Student: The target is a barstar (barnase inhibitor) superfamily protein from Rhodobacterales: MLRKVAIDCLAIQDWETFHDAFEQAFGFPGWYGRNLNAWIDCMTHLDEDGMSDFKALPDEIVILELSNANELKRIAPDILTATLEMTAFCNWRRAERGDPPLLLVSCYA

The starting antibody Fv, with each chain numbered sequentially, is: VH: QVQLVQSGAEVKKPGSSVKVSCKASGGTLSDSTISWVRQAPGQGLEWMGGIIPKYGEANYAQKFQGRVTITADESTSTAYMELSSLRSEDTAVYYCARESYSLFGALDIWGQGTMVTVSS VL: DIQMTQSPSTLSASVGDRVTITCRASRDIRNYLAWYQQKPGKAPKLLIYLADTLQSGVPSRFSGSGSGTEFTLTISSLQPDDFATYYCQQDLMRDELTFGGGTKVEIK

Predicted complex (target, then binder):
């Protein structure tokens, strides 16, 4: 089944607000390091207990709905590009260990 | 075959800094993470930090926060680790190591190591 | 920070012995565990990743097992080339890599 999580890109202007937006949306753990490796670790394991408040159920795919992505593309295109690349990397990490992909990105630009 | 080649051994005085280089040959640093791991004589392995060269983003072990700087130059396929305010207990072999995509955090390629000796 | 505790710190064994080394994590790390072999004066060499998958070129006498918090490296029949120090390493949190303290396998 598909489970949608909305990220309003108007709330993102830099890496600090990037981390704020995702931490709030998924409830990253209290030890979240607010760096890209930490983001990758959290997003790779959204189907596991003990990582984030959010937990994807078996057979769920998480749709990241990036609303207002055209504004993020204008203001901080490197952040938008990195978000797409890191999401693909999370799925690739899962595939290499034999797990199904977890993340889809939906954005309007 | 990718190899990591590190700069040569160094002898340093207390209070100084050292910068060790780690160059990838036969490949690139793209889409990998480079870690720095040290080993004092007769001791175990200690992770110092790492960098994602593609994004230029480094993170550091808490013990070294404030004394270590890790950088990368993707155009030369070279990573650097600089440790400041050296003390005698920083005498160690310093390794760089690559995480391959297919090995998921395992460090599959290691540099030959750089001996840094801190003595007065 | 995820602490990795290895045991024993040293063991003496003879060629042909079955050797077992244990690694414990301070929290559930699933199967995000690697094993390394290190000989004096050399860089560590990756043996096993994802707890039980042998790196290319590693002899089949090496095997890994475990998940969660308890992990084991086994050498089914110790060979002369296997006298070395072995380290486990967790990689669940890539911004917090940690190694075990090491296990030195010595000739009896």
């Amino acid at each position: 089944m598909l489970r949608k999580v909305a990220i309003d890109c108007l709330a993102i202007q830099d890496w600090e607000t990037f981390h704020d937006a995702f931490e709030q949306a998924f409830g990253f753990p209290g030890w979240y390091g607010r760096n890209l490796n930490a983001w990758i670790d959290c997003m790779t394991h959204l189907d596991e207990d003990g990582m984030s408040d959010f937990k994807a159920l078996p057979d769920e795919i998480v749709i990241l709905e990036l609303s207002n992505a055209n504004e993020l593309k204008r203001i901080a295109p490197d952040i938008l590009t990195a978000t797409l690349e890191m999401t693909a990397f999370c799925n690739w990490r899962r595939a290499e260990r034999g797990d199904p992909p977890l993340l889809l990105v939906s954005c309007y630009a | 075959q990718v190899q990591l080649v590190q700069s040569g051994a160094e002898v340093k005085k207390p209070g100084s800094s050292v910068k060790v280089s780690c160059k990838a040959s036969g490949g690139t640093l793209s889409d990998s993470t480079i870690s720095w791991v040290r080993q004092a004589p007769g001791q175990g392995l200690e992770w110092m930090g790492g960098i994602i060269p593609k994004y230029g983003e480094a993170n550091y072990a808490q013990k070294f926060q404030g004394r270590v700087t890790i950088t990368a130059d993707e155009s030369t396929s070279t990573a650097y680790m600089e440790l400041s305010s050296l003390r005698s207990e920083d005498t160690a072999v310093y390794y760089c190591a690559r995480e391959s995509y297919s090995l998921f955090g395992a460090l599959d390629i290691w540099g030959q190591g750089t001996m840094v000796t801190v003595s007065s | 920070d995820i602490q990795m505790t290895q045991s024993p710190s040293t063991l003496s064994a003879s060629v042909g012995d079955r050797v077992t080394i244990t690694c414990r994590a301070s929290r559930d790390i699933r199967n995000y565990l690697a094993w390394y072999q290190q000989k004096p004066g050399k860089a560590p060499k990756l043996l096993i990743y994802l707890a039980d998958t042998l790196q290319s070129g590693v002899p089949s006498r090496f095997s890994g097992s475990g998940s969660g918090t308890e992990f084991t490296l086994t050498i089914s029949s110790l060979q002369p080339d296997d006298f070395a120090t072995y380290y486990c390493q967790q990689d669940l949190m890539r911004d917090e890599l940690t190694f075990g303290g090491g296990t030195k396998v010595e000739i009896k």

Tutor: Every structure and outcome here comes from a computer model of the interface, and none from a lab measurement.

Student: What happens with heavy-chain Y55V and F104E together?

Tutor: The mutant is predicted to bind far worse, with no reliable pose. In the parent sequence, heavy-chain Tyr55 lies against target Leu36, Ala82 and Met86 and hydrogen-bonds to Glu85, while Phe104 rests on target Trp92, Arg93 and Glu96. Valine lacks tyrosine's reach and hydroxyl, and glutamate brings charge to a packing site. Either could be responsible.

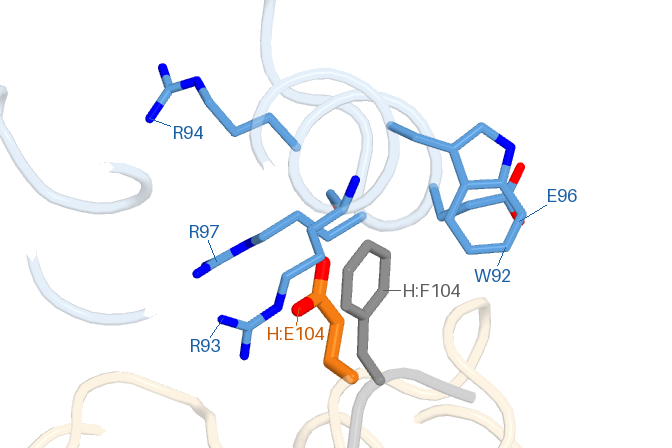
Heavy-chain F104E, overlaid on the parent's pose near target Trp92, Arg93 and Glu96, with the old side chain gray, the new one orange and target residues blue. Each close-up shows one of several predicted models, with close polar atoms joined by dashes; the description keeps to bonds found in a majority of the models.

Student: What about heavy-chain E57S, in CDR-H2?

Tutor: The modelled interface improves greatly, and this becomes the parent sequence. Serine keeps glutamate's hydrogen bond to the backbone of target Leu36 and its packing there, giving up contact with Asn35. Heavy-chain Ile52 now reaches Leu36 too, and light-chain Asp95 no longer sits close to the like charge of target Asp41. A small, neutral side chain probably lets the loops settle more comfortably.

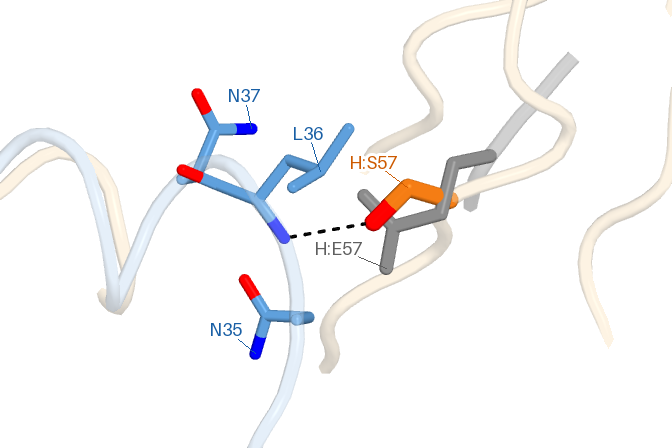
Heavy-chain E57S beside target Asn35, Leu36 and Asn37.

Student: And light-chain R30K, in CDR-L1?

Tutor: It is predicted to strengthen binding, so it is carried forward. Lysine preserves arginine's salt bridges to target Glu48 and Asp99, although it comes near the positive target Arg94. The backbone of light-chain Leu92 gains hydrogen bonds to target His45 and Arg93, so the benefit may lie in how the neighboring loop sits.

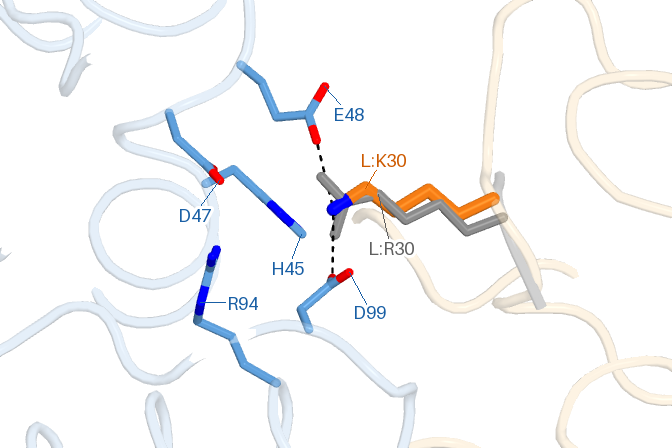
Light-chain R30K with target His45, Glu48, Arg94 and Asp99.

Student: How does heavy-chain N59L fare?

Tutor: The calculation strongly disfavors it and finds no dependable pose. Heavy-chain Asn59 fits against target Asn35 and Asn37 and hydrogen-bonds to the latter. Leucine is similar in size but cannot make that bond, which suggests this polar patch needs a polar partner.

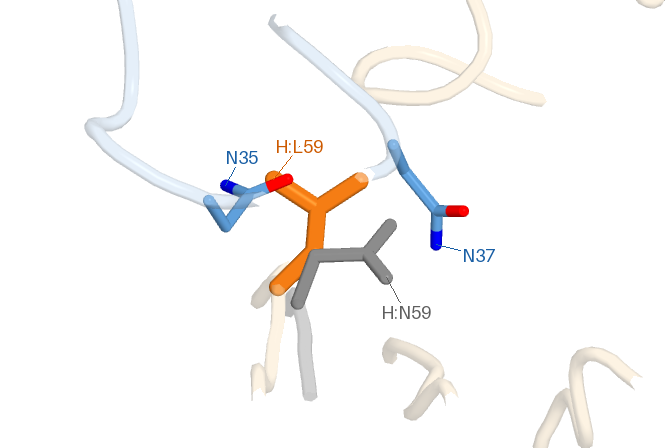
Heavy-chain N59L next to target Asn35 and Asn37.

Student: What does heavy-chain F104M do in CDR-H3?

Tutor: Predicted binding is about the same, and the parent sequence stays. Methionine covers the same target residues as phenylalanine: Phe89, Trp92, Arg93 and Glu96. A backbone hydrogen bond to target Arg97 disappears, as does the contact between heavy-chain Tyr55 and target Met86. An aromatic ring is apparently unnecessary at this position.

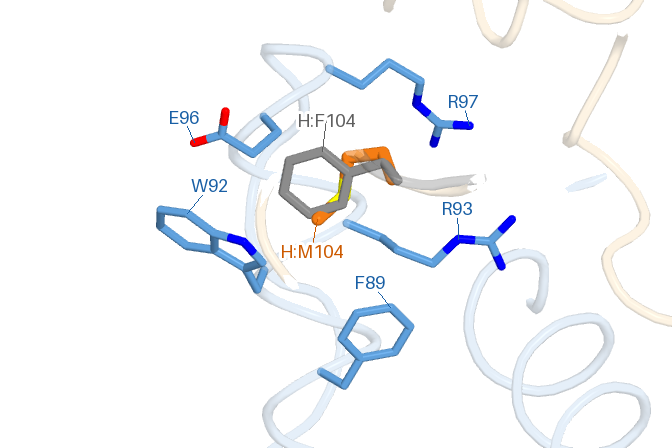
Heavy-chain F104M among target Phe89, Trp92, Arg93, Glu96 and Arg97.

Student: Suppose we combine heavy-chain I52N and Y55L?

Tutor: The modelled interface deteriorates sharply, leaving the pose uncertain. Heavy-chain Ile52 leans on target Leu36 and Asn37, and asparagine offers less nonpolar surface for that. Leucine at 55 stays hydrophobic but cannot replace tyrosine's hydrogen bond to target Glu85. Both changes affect the residues surrounding target Leu36, and their effects cannot be separated.

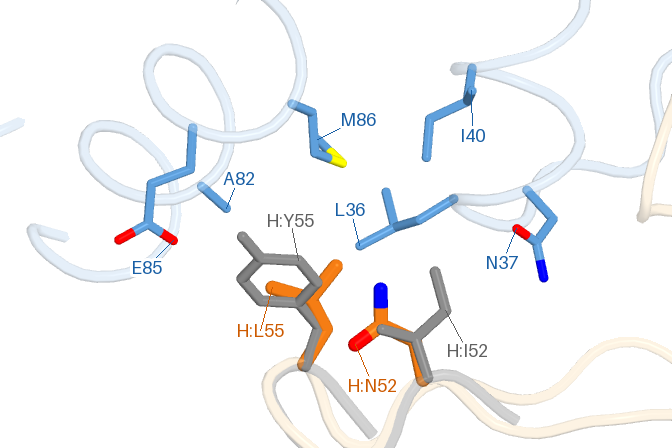
Heavy-chain I52N and Y55L, overlaid on the parent's pose near target Leu36, Asn37, Ala82, Glu85 and Met86.

Student: What comes of light-chain D95L, in CDR-L3?

Tutor: It is predicted to weaken binding considerably. Leucine keeps the contact with target Ala38 and the backbone hydrogen bond to Asp41, and adds packing on Trp31. However, aspartate's hydrogen bond to target Asn35 is gone, and heavy-chain Asn59 stops packing against target Asn37. The extra hydrophobic contact seems a poor trade for that polar network.

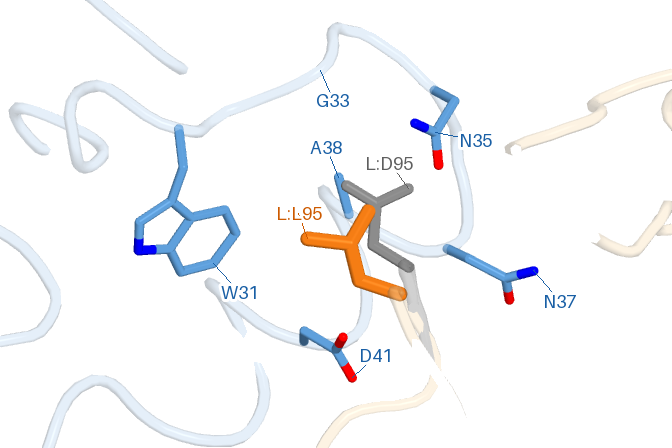
Light-chain D95L near target Trp31, Asn35, Ala38 and Asp41.

Student: And light-chain K30S with N31W?

Tutor: This pair is heavily disfavored by the calculation. Serine makes no lasting contact where lysine paired with target Glu48 and Asp99. Tryptophan only lies against target Arg97, as asparagine already does. Light-chain Leu50 and heavy-chain Phe104 lose their contacts with Arg97, and heavy-chain Tyr55 leaves target Met86. Lost charge pairing and added bulk are both plausible causes.

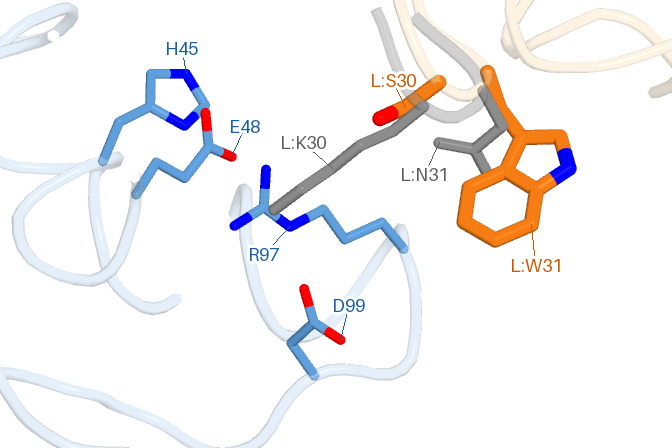
Light-chain K30S and N31W with target His45, Glu48, Arg97 and Asp99.

Student: How about heavy-chain N59M plus F104Y?

Tutor: The mutant is predicted to bind much worse, and the model cannot place it with confidence. Methionine, like leucine earlier, removes the side-chain hydrogen bond to target Asn37, which might be enough to explain it. Tyrosine adds a hydroxyl to the ring facing target Phe89 and Trp92, but its own effect is unknown.

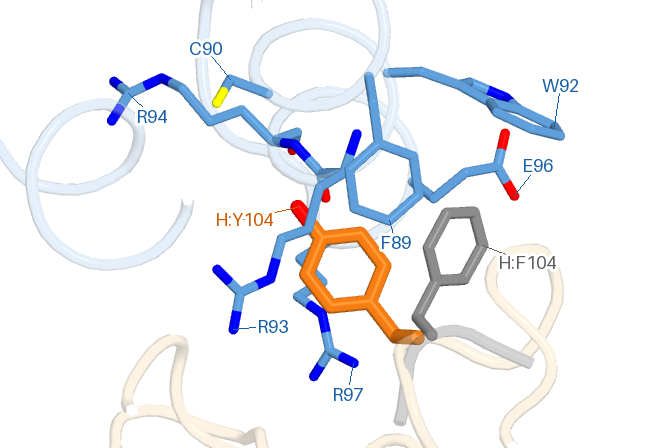
Heavy-chain F104Y, overlaid on the parent's pose near target Phe89, Trp92, Arg93 and Glu96.

Student: What is the effect of heavy-chain S102T?

Tutor: The modelled interface is essentially unchanged, so serine stays. It only grazes target Trp92, and threonine only grazes target Glu96. An added methyl group probably has little to act on so near the edge of the interface.

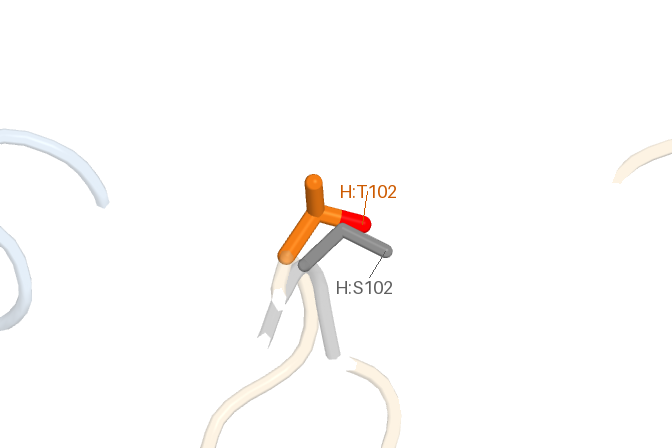
Heavy-chain S102T, with no target residue near enough to be drawn.

Student: What about heavy-chain Y101F together with light-chain L92Y?

Tutor: These are predicted to bind better, and both enter the parent sequence. Heavy-chain Phe101 packs against target Phe89 just as tyrosine did, so the hydroxyl seems dispensable. Light-chain Tyr92 retains leucine's packing on target His45 and its backbone hydrogen bonds to His45 and Arg93. Light-chain Lys30 actually loses its salt bridge to target Asp99. The contacts do not explain the gain, and neither mutation can take the credit alone.

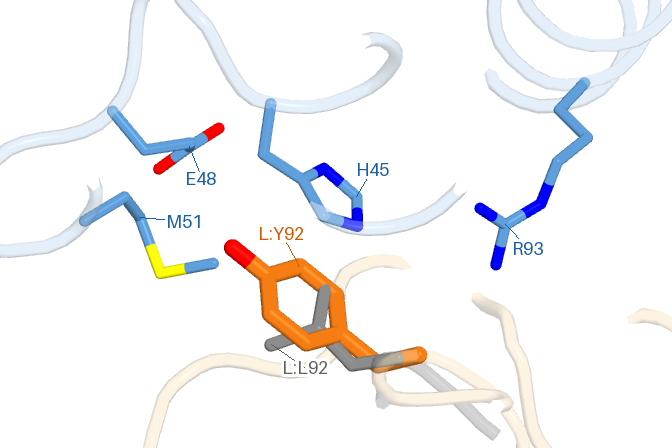
Light-chain L92Y beside target His45, Glu48, Met51 and Arg93.

Student: And light-chain L50F with Y92N?

Tutor: Predicted binding weakens drastically, and no trustworthy pose emerges. Light-chain Leu50, in CDR-L2, touches target Glu96, where phenylalanine might crowd the fit. Asparagine at 92 has less surface to lay against target His45 than either leucine or tyrosine. The pair does not reveal which matters more.

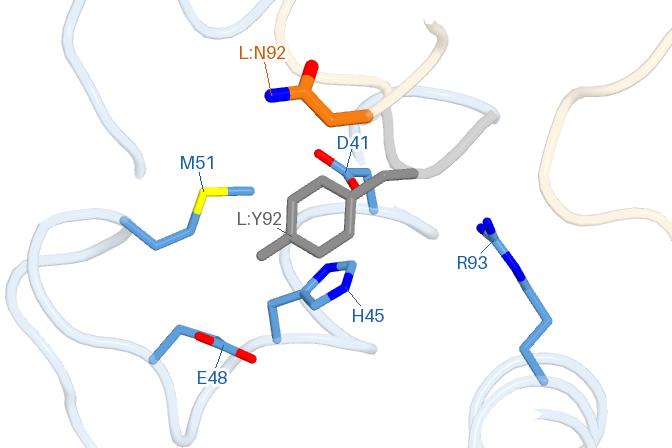
Light-chain Y92N near target Asp41, His45, Glu48, Met51 and Arg93.

Student: What happens with heavy-chain A58P and light-chain M93R?

Tutor: The calculation rates them about level with the parent sequence, and neither is kept. Alanine and proline both just brush target Asn35. Light-chain Met93 lies across target Trp31, Asp41 and Met51, whereas arginine keeps only Trp31. A new salt bridge from light-chain Asp91 to target Arg93 may offset the lost packing.

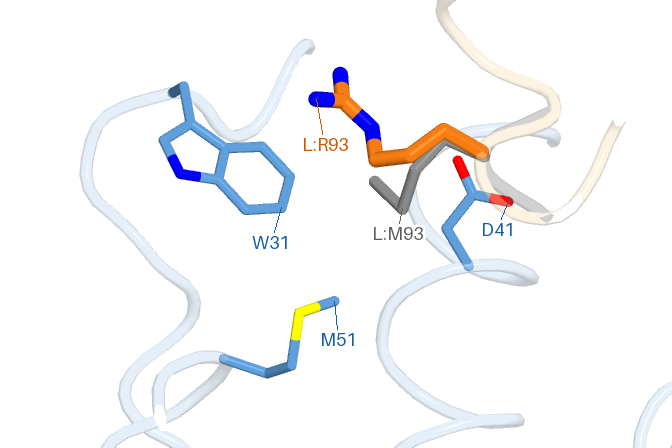
Light-chain M93R with target Trp31, Asp41 and Met51.

Student: How does light-chain R94N turn out?

Tutor: The modelled interface deteriorates severely, and the pose shifts. Light-chain Arg94 hydrogen-bonds to target Asn37, stretches along Ile40, Phe89 and Arg93, and bonds through its backbone to Asp41. Asparagine hardly reaches even Asp41. A few contacts form elsewhere, but heavy-chain Phe104 leaves target Trp92 and light-chain Lys30 parts from target Glu48. Arginine's long side chain appears to anchor the arrangement, despite the like charge of target Arg93 nearby.

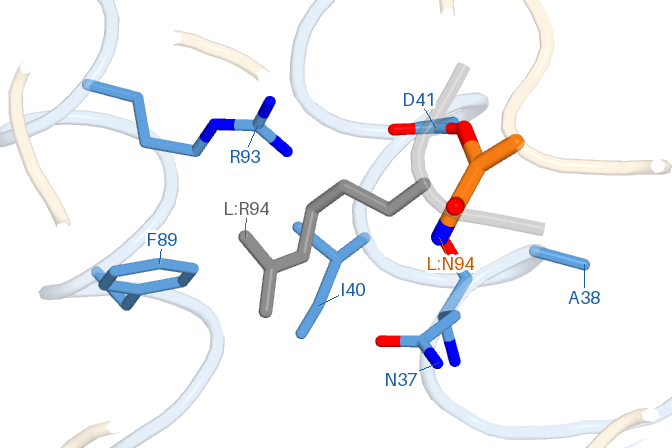
Light-chain R94N among target Asn37, Ile40, Asp41, Phe89 and Arg93.

Student: What does light-chain M93R do by itself?

Tutor: It makes little difference to predicted binding, so methionine remains. This time arginine exchanges methionine's packing for a salt bridge to target Asp41. Light-chain Asp91 again pairs with target Arg93, while the backbone of light-chain Tyr92 loses its hydrogen bond to that residue. The gains and losses seem to cancel.

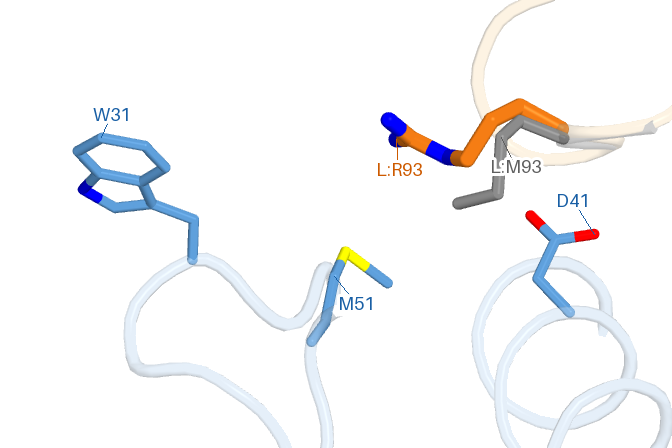
Light-chain M93R on its own, beside target Trp31, Asp41 and Met51.

Student: And light-chain Y32E?

Tutor: It is neither favored nor disfavored, and the parent sequence keeps tyrosine. That residue packs against target Arg93 and Arg97, hydrogen-bonding to the backbone of the first and to the second as well. Glutamate forms salt bridges with both, but light-chain Tyr92 loses its backbone hydrogen bond to target His45. Charge pairing evidently can stand in for the ring here without adding anything overall.

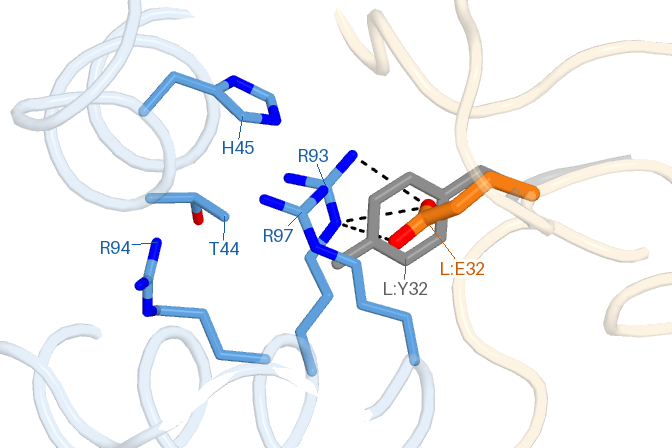
Light-chain Y32E near target His45, Arg93 and Arg97.

Student: What about heavy-chain F104P?

Tutor: Proline is predicted to strengthen binding, and it is carried forward. It touches target Phe89, Trp92, Arg93 and Glu96, as phenylalanine did. Heavy-chain Phe101 now also reaches target Met86, and the backbone of heavy-chain Ser102 hydrogen-bonds to target Trp92, although heavy-chain Asp31 approaches the like charge of target Glu85. Since flexible methionine brought no gain, proline's compact, rigid ring may help by shaping CDR-H3.

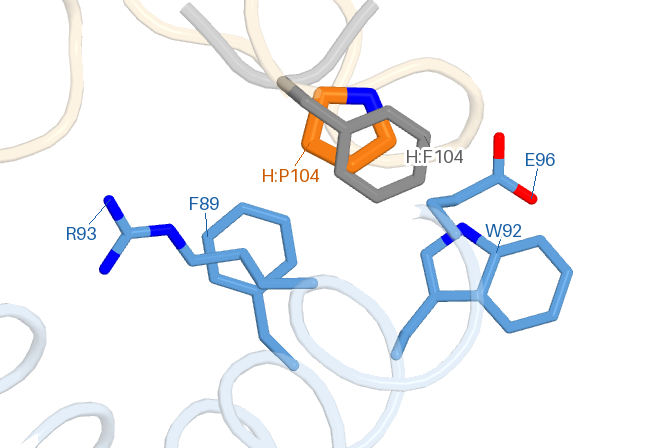
Heavy-chain F104P against target Phe89, Trp92, Arg93 and Glu96.

Student: Which design comes out best overall?

Tutor: The one carrying heavy-chain E57S, Y101F and F104P with light-chain R30K and L92Y. It is predicted to bind far better than the starting design, with a confidently modelled interface. Its sequence is: VH: QVQLVQSGAEVKKPGSSVKVSCKASGGTLSDSTISWVRQAPGQGLEWMGGIIPKYGSANYAQKFQGRVTITADESTSTAYMELSSLRSEDTAVYYCARESFSLPGALDIWGQGTMVTVSS VL: DIQMTQSPSTLSASVGDRVTITCRASRDIKNYLAWYQQKPGKAPKLLIYLADTLQSGVPSRFSGSGSGTEFTLTISSLQPDDFATYYCQQDYMRDELTFGGGTKVEIK

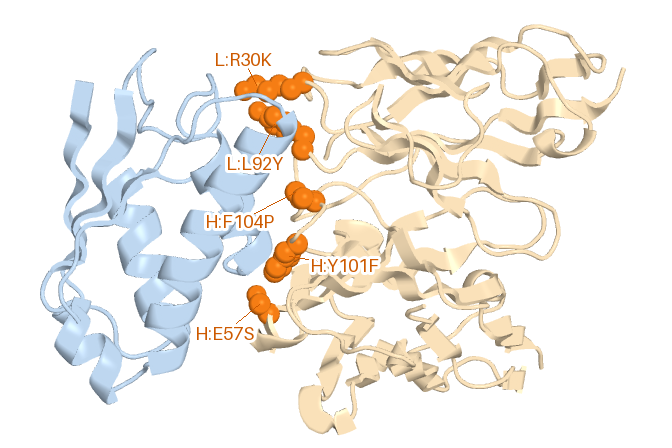
The whole final complex, with the target pale blue, the binder pale orange and the side chains that differ from the start as orange spheres.

Student: So what does this target want from a binder?

Tutor: The predictions favor polar partners for the target's Asn35 and Asn37: heavy-chain Asn59, light-chain Asp95 and the long light-chain Arg94. Beside target Leu36, they favor small, neutral serine at heavy-chain 57. Heavy-chain Ile52 and Tyr55 pack there too, with Tyr55 and Lys54 engaging target Glu85, though none of these three is tested alone.

The target's helical surface around Met86, Phe89 and Trp92 suits nonpolar side chains, with phenylalanine at heavy-chain 101 and preferably proline at 104. On the light-chain side, the favored design has lysine at 30 facing target Glu48 and tyrosine at 92 against target His45. Light-chain 32 and 93 and heavy-chain 102 tolerate the alternatives tried.

The clearest things to avoid are leucine in place of the hydrogen-bonding residues at heavy-chain 59 or light-chain 95, and shortening light-chain Arg94. Paired mutations that replace heavy-chain Tyr55, remove the charge at light-chain 30 or shrink light-chain 92 are also disfavored, with less certainty about the cause. A new salt bridge is no guarantee of better predicted binding when it displaces existing packing and hydrogen bonds.